The target was an antibiotic biosynthesis monooxygenase from an Actinomycetes bacterium, and the binder was a nanobody.

Target sequence: MWARVSTYQFPHENVDQTLDQFNEALGSLAEPGLKRAELLVDRQSGKGMTITVWESEDALQASVDAANRIRSGAADASGASILDVQHYELVRDEAY

Starting nanobody: EVQLVESGGGLVQAGGSLRLSCVASGITVSGRAMAWYRQPPGNERDWVATILSFGPVYADSVKGRFTVSRDNAKNTLYLQMNSLEPEDTATYYCWDFRKRIWGQGTLVTVSS

Predicted starting complex, target first:
């Protein structure tokens, strides 16, 4: 499996509204091979993170255009800054 | 019971136009994040467009040709498709993220 990890600076004001907009954007992403999505925030610093996990590298790559457009839309609407977007191989994925 | 029902598909010549409808029941489309996807014959499902609370976003392949809109009085999501190309041939689906439900789809065939 493969992951896309995106990091953000959320504005300190209206963090809950920003989270709602990013949660909405992630929910609209229904590309083939998506296995899960996570939205993380450090409310003190305003740092945010999204993690999407995909069944294969090919599924991850096929989703790039949709993810880029949806991410940019959410960032523009909320005033968030996109800090980084990187792809990783998921080498351990275990639930307890 | 929540249902999404797509309609408006058919056979159209290249360069033509169609408007697809997604009629919702059991949910309200107003202000709700919803998407259009399409599945070409023999291929995986592709993202077409998403309408979010802050506006629509489009795939590069359809930007400028397709428009998503809502009619709140009819509880309906629309996809207006202009300048259709044979590569747009697919079954088109609407998607609701909160209920995680697809419609049954409507077939669009674009002939050259």
């Amino acid at each position: 499996m493969w992951a896309r990890v995106s990091t953000y600076q959320f504005p300190h004001e209206n963090v809950d509204q920003t989270l709602d907009q990013f949660n909405e954007a992630l929910g609209s992403l229904a590309e083939p091979g998506l296995k899960r999505a996570e939205l993380l925030v450090d409310r003190q610093s305003g740092k945010g993170m999204t993690i999407t996990v995909w069944e294969s590298e090919d599924a991850l790559q096929a989703s790039v255009d949709a993810a880029n457009r949806i991410r940019s839309g959410a960032a523009d609407a909320s005033g968030a800054s996109i800090l980084d977007v990187q792809h990783y191989e998921l080498v351990r994925d275990e639930a307890y | 019971e929540v249902q999404l029902v797509e309609s408006g598909g058919g056979l159209v010549q290249a360069g033509g136009s169609l408007r697809l409808s997604c009629v919702a029941s059991g949910i309200t489309v107003s202000g709700r994040a919803m998407a259009w996807y399409r599945q070409p014959p023999g291929n995986e499902r592709d993202w077409v467009a998403t309408i979010l609370s802050f506006g629509p976003v489009y795939a590069d392949s359809v930007k400028g040709r397709f428009t998503v809109s809502r009619d709140n009085a009819k509880n309906t999501l629309y996809l207006q498709m202009n300048s259709l190309e044979p590569e747009d041939t697919a079954t088109y689906y609407c998607w609701d993220f909160r209920k995680r439900i697809w419609g049954q789809g409507t077939l669009v065939t674009v002939s050259s």

Residues are numbered sequentially along each chain, not by an antibody scheme. All complexes were modelled, so structures and binding outcomes alike are predictions, not measurements.

The starting design lay across two target helices and a loop. Its framework residues Tyr37, Arg45 and Trp47 hydrogen-bonded to the target's Ser28–Glu31 stretch, and Asp60 formed a salt bridge with target Arg69. CDR2 reached both helices, while CDR3 rested near target Gly27.

## Positions 97 and 98

With phenylalanine 97 to glycine and arginine 98 to lysine, both in CDR3, predicted affinity came out far ahead of the starting design. Phe97 had packed against target Glu24 and Gly27, whereas glycine only grazed Gly27. Neither residue at 98 made a steady contact. Removing the ring may have relieved crowding, though the mutations were not separated. This variant became the incumbent.

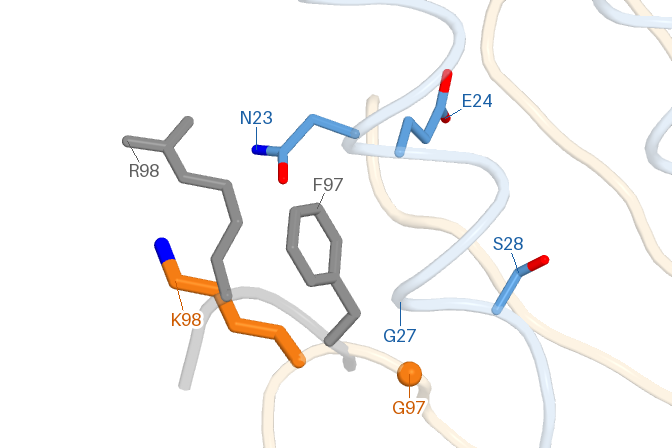
Phenylalanine 97 to glycine and arginine 98 to lysine near target Glu24 and Gly27, with old side chains gray, new ones orange and target residues blue. The close-ups each come from a single predicted structure, whose polar contacts are dashed; only those that persist from model to model count as bonds in the text.

## Position 97

Glycine 97 was changed to lysine, and the outcome was a steep decline in predicted binding. Lysine pressed against target Gly27 and Ser28, so the added contact probably meant crowding beside the helix.

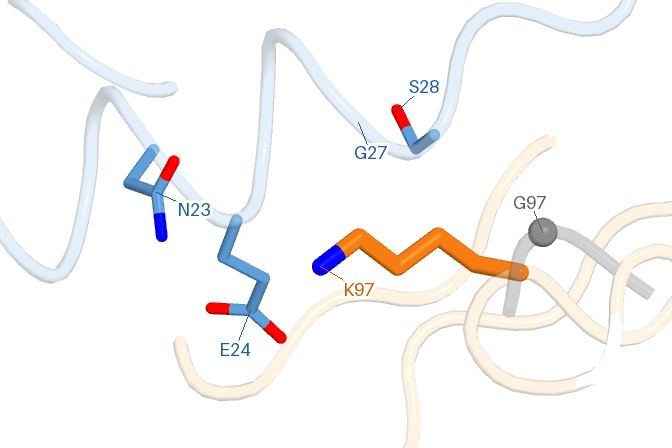
Glycine 97 to lysine beside target Gly27 and Ser28.

## Positions 33 and 97

The short version for alanine 33 to aspartate with glycine 97 to aspartate: likely much worse binding. The original residues, in CDR1 and CDR3, had only brushed the target, and the variant found no reliable pose. Carboxylates near target Glu24 may have been repelled.

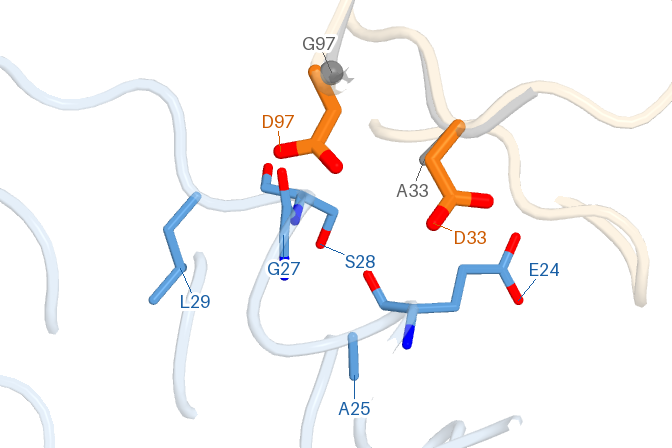
Alanine 33 and glycine 97 to aspartate, laid onto the earlier pose near target Glu24, Gly27 and Ser28.

## Position 58

With tyrosine 58 to glutamate in CDR2, binding was expected to be poorer. Tyrosine had scarcely reached target Arg69, while glutamate gained a backbone hydrogen bond to it but no salt bridge. The contacts did not explain the decline.

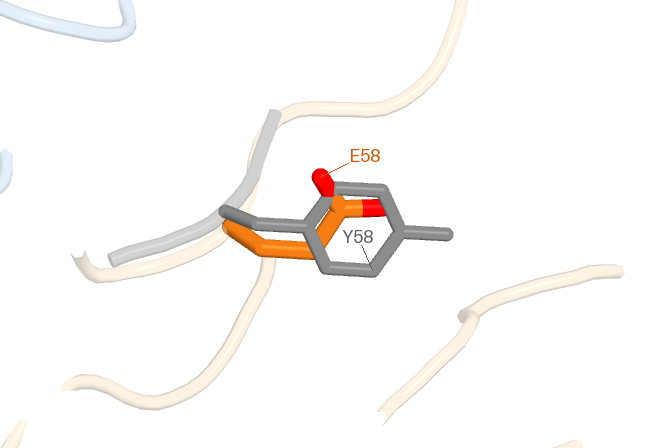
Tyrosine 58 to glutamate, with no target residue close enough to draw.

## Positions 52 and 100

Predicted affinity for leucine 52 to isoleucine with arginine 100 to lysine fell far behind the incumbent. In CDR2, packing at 52 moved from target Glu24 to Ala25. In CDR3, Arg100 had hydrogen-bonded to the backbone of target Gly27 and Leu29, but lysine held no steady contact. Its single amine may have been a poor substitute for the branched guanidinium.

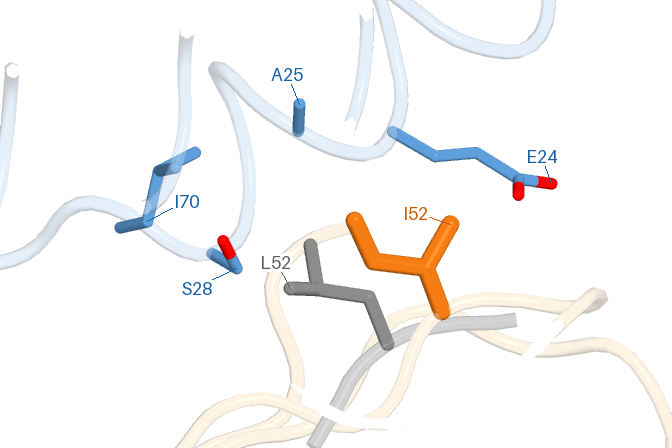
Leucine 52 to isoleucine near target Glu24 and Ala25.

## Positions 52 and 54

Leucine 52 became tryptophan and phenylalanine 54 became leucine, and predicted binding declined sharply. Tryptophan spread from target Glu24 to Ala25, Ile70 and Ala74. Leu54 kept target Gln21 and Ala77 but lost Gly73 and Ala74. The indole may have been too bulky between the helices, though neither mutation was tested alone.

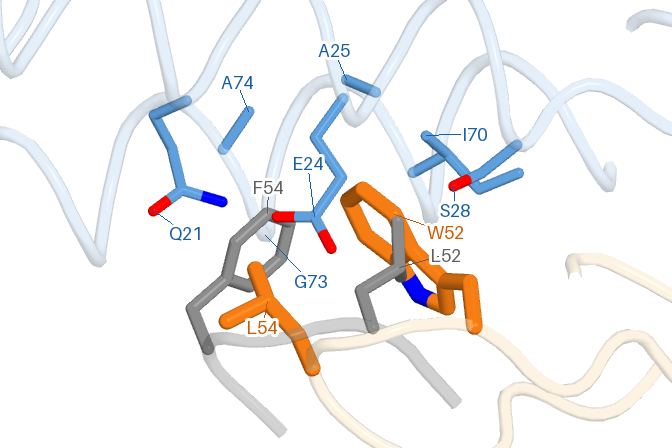
Leucine 52 to tryptophan and phenylalanine 54 to leucine among target Gln21, Glu24, Ile70 and Ala74.

## Positions 53 and 97

For serine 53 to arginine with glycine 97 to phenylalanine, the forecast was much weaker binding. Ser53 in CDR2 had hydrogen-bonded to target Glu24, and no dependable pose emerged with the larger pair. Bulk at either site could have outweighed any attraction between arginine and that glutamate.

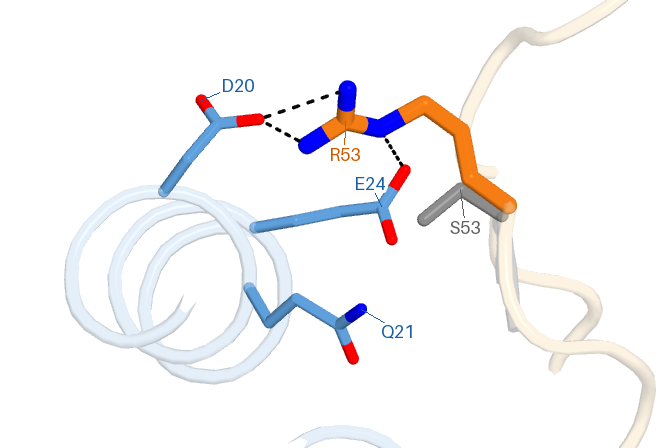
Serine 53 to arginine near target Asp20, Gln21 and Glu24.

## Position 100

If arginine 100 became asparagine, binding was likely to be far poorer. The hydrogen bonds to the backbone of target Gly27 and Leu29 disappeared. This single mutation suggested that arginine's reach and hydrogen-bond donors mattered at the end of the helix.

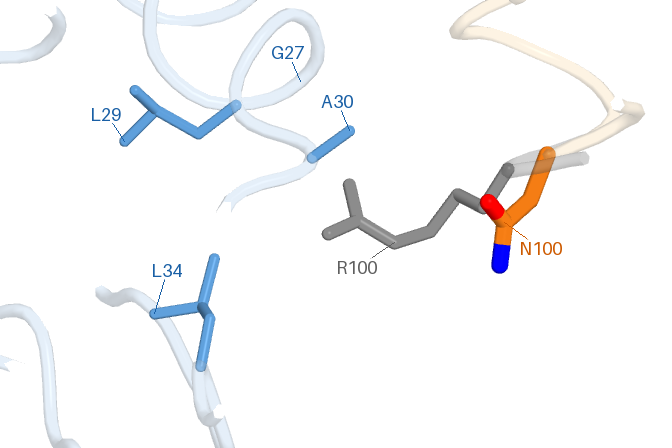
Arginine 100 to asparagine near target Gly27 and Leu29.

## Positions 54 and 57

The variant with phenylalanine 54 to serine and valine 57 to alanine trailed the incumbent in predicted affinity. Of the ring's partners on the target, Gln21, Gly73, Ala74 and Ala77, serine kept only Ala77. Alanine gave up valine's packing on target Arg69 and Ile70. Either mutation could have been responsible.

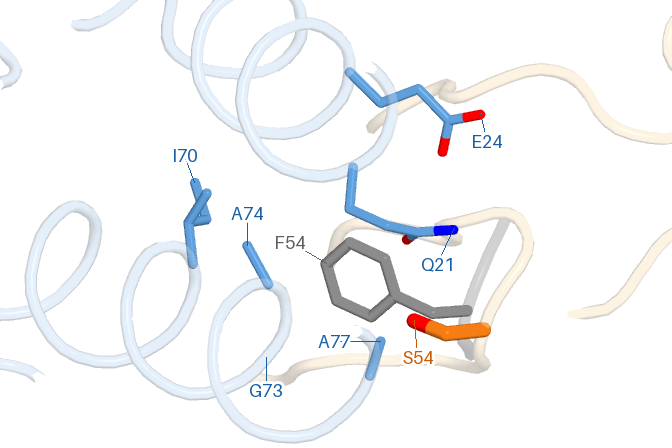
Phenylalanine 54 to serine near target Gln21, Gly73, Ala74 and Ala77.

## Positions 53 and 100

Serine 53 was changed to glutamate and arginine 100 to glycine, giving a large predicted decline. The variant had no credible pose. Glutamate put a like charge where serine had bonded to target Glu24, and glycine removed the side chain that had reached the target backbone, so both were plausible liabilities.

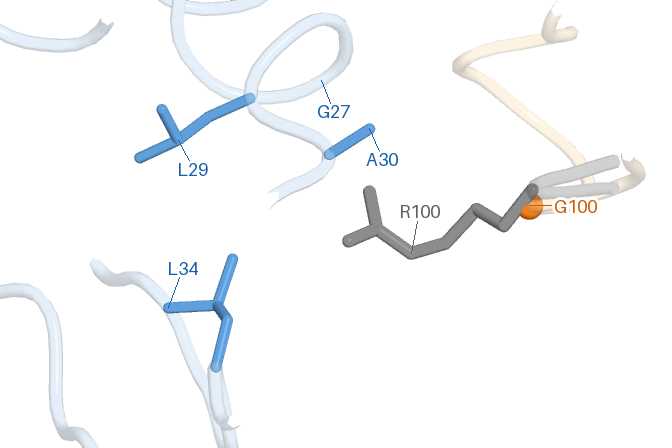
Arginine 100 to glycine near target Gly27 and Leu29.

## Position 52

In short, leucine 52 to phenylalanine likely left binding about the same. The ring kept target Glu24 and added Ala25, Ser28 and Ile70, while the binder's Thr50 and Val57 lost their packing on Ile70. Gains and losses may have cancelled, and leucine stayed.

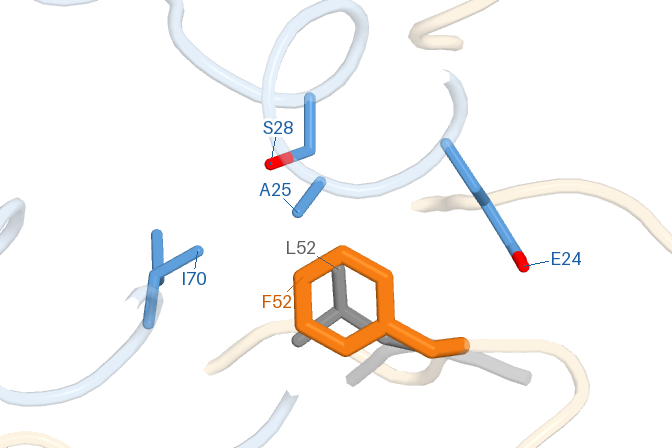
Leucine 52 to phenylalanine among target Glu24, Ala25, Ser28 and Ile70.

## Positions 52 and 58

Given leucine 52 to methionine and tyrosine 58 to arginine, binding was likely to be poorer. Methionine added target Ala25 to Glu24, and Arg58, like tyrosine, hardly met target Arg69. The binder's Trp95 lost packing on target Ser28 and Leu29, which may have contributed.

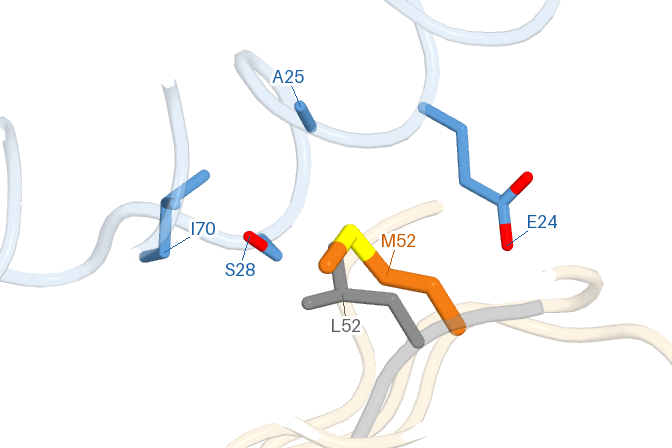
Leucine 52 to methionine near target Glu24 and Ala25.

## Position 54

The predicted affinity of phenylalanine 54 to asparagine came out ahead of the incumbent. Asparagine packed only on target Ala77, but the binder's Ala33 gained a backbone hydrogen bond to target Glu24, and Tyr37 regained one to Ser28. Shedding the ring may have let the binder settle differently. Serine had made the same lone contact, so its decline perhaps reflected the accompanying loss of Val57. This variant became the incumbent.

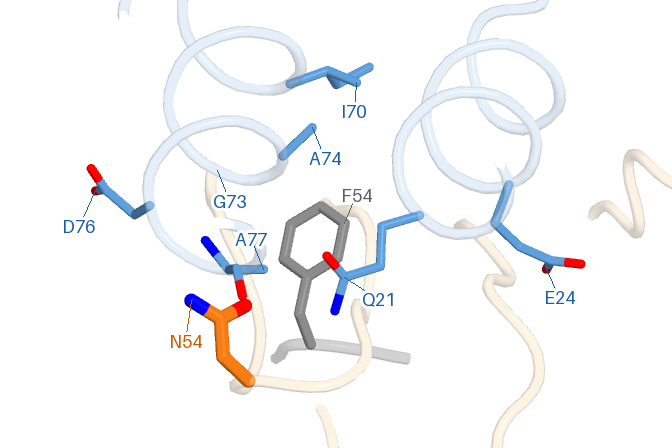
Phenylalanine 54 to asparagine near target Gln21, Gly73, Ala74 and Ala77.

## Position 98

Lysine 98 was changed to tyrosine, and predicted binding dropped steeply. In the new incumbent, Lys98 formed a salt bridge with target Glu24. Neutral tyrosine made no lasting contact, suggesting that the charge pair mattered.

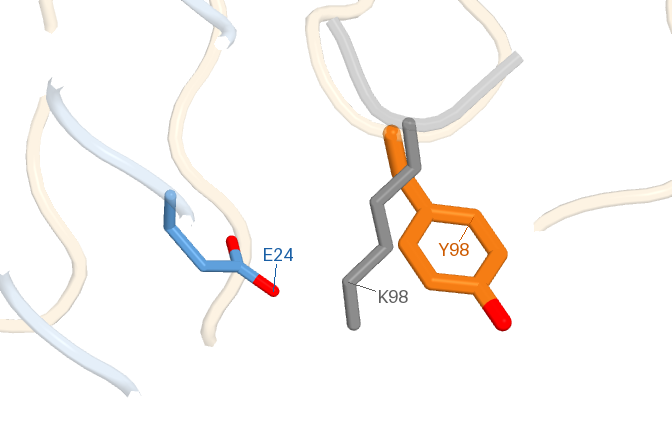
Lysine 98 to tyrosine near target Glu24.

## Positions 33 and 54

The verdict on alanine 33 to tyrosine with asparagine 54 to aspartate: likely much worse binding. The binder moved to a different pose. Tyr33 left target Glu24 for Asn68, Arg71, Ile82 and Val85, while Asp54 left Ala77 and grazed Gln86 and His87. The original site may have lacked room for the ring or disfavored the acid.

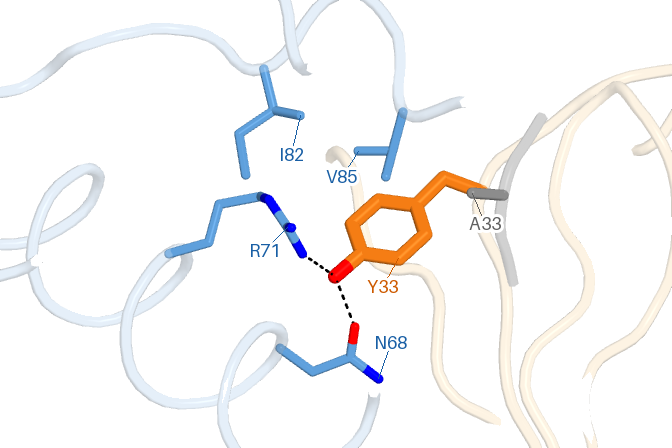
Alanine 33 to tyrosine near target Asn68, Arg71, Ile82 and Val85, with the old binder laid onto the new pose.

## Positions 33 and 53

With alanine 33 to tryptophan and serine 53 to asparagine, binding was expected to be far poorer. Ala33 had sat against target Glu24, and Ser53 in this incumbent had hydrogen-bonded to Gln21. The variant settled into no trustworthy pose. Crowding by tryptophan was a plausible cause, though not an isolated one.

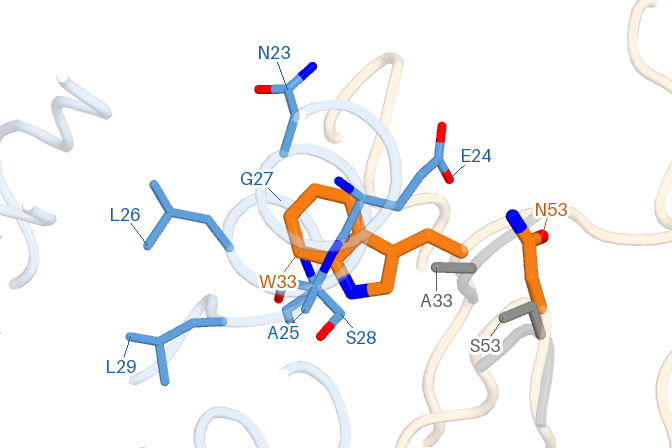
Alanine 33 to tryptophan and serine 53 to asparagine, laid onto the earlier pose near target Glu24, Ala25 and Ser28.

## Position 53

Serine 53 to alanine came out about even with the incumbent in predicted affinity. The hydrogen bond to target Gln21 vanished with nothing in its place, suggesting that it contributed little. Serine was retained.

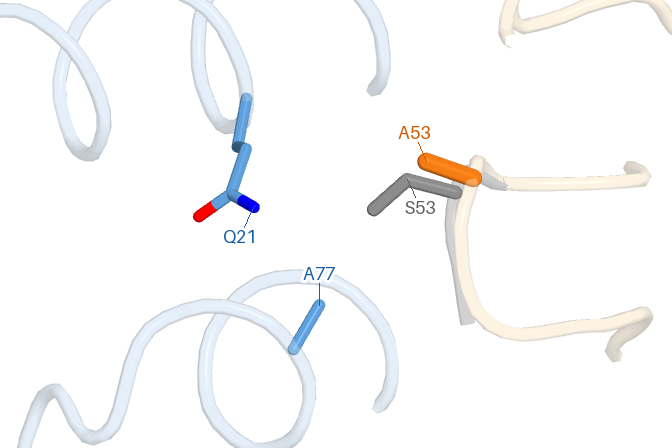
Serine 53 to alanine near target Gln21 and Ala77.

## The resulting design

The best design carried phenylalanine 97 to glycine, arginine 98 to lysine and phenylalanine 54 to asparagine. It was predicted to bind far better than the start, with a confidently modelled interface.

Final nanobody: EVQLVESGGGLVQAGGSLRLSCVASGITVSGRAMAWYRQPPGNERDWVATILSNGPVYADSVKGRFTVSRDNAKNTLYLQMNSLEPEDTATYYCWDGKKRIWGQGTLVTVSS

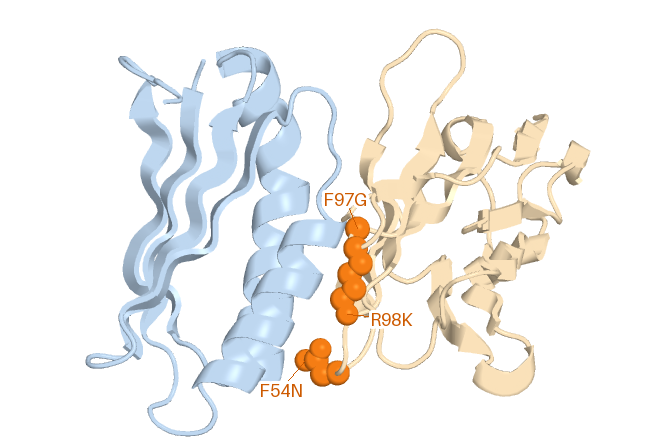
The final complex, with the target pale blue, the binder pale orange and the side chains that differ from the start as orange spheres.

## What the target asked of a binder

The predictions favored a compact face against the target's Glu24–Ser28 helix: glycine at binder position 97, alanine at 33, and Lys98 to pair with target Glu24. They also favored Arg100, since every variant replacing it fared far worse, although it was not among the final model's steady contacts. In CDR2, they preferred asparagine to phenylalanine at 54 and accepted leucine or phenylalanine at 52 and serine or alanine at 53. Val57 and Tyr58 appeared worth keeping.

The binder's Tyr37, Arg45, Trp47 and Trp95 held the target's Gly27–Glu31 stretch through hydrogen bonds and packing, and Asp60 paired with target Arg69, but none was varied. The predictions argued against bulk at 33 or 97 and, less directly, against larger residues at 53 and new acids near target Glu24. Extra contact alone did not mean better predicted binding.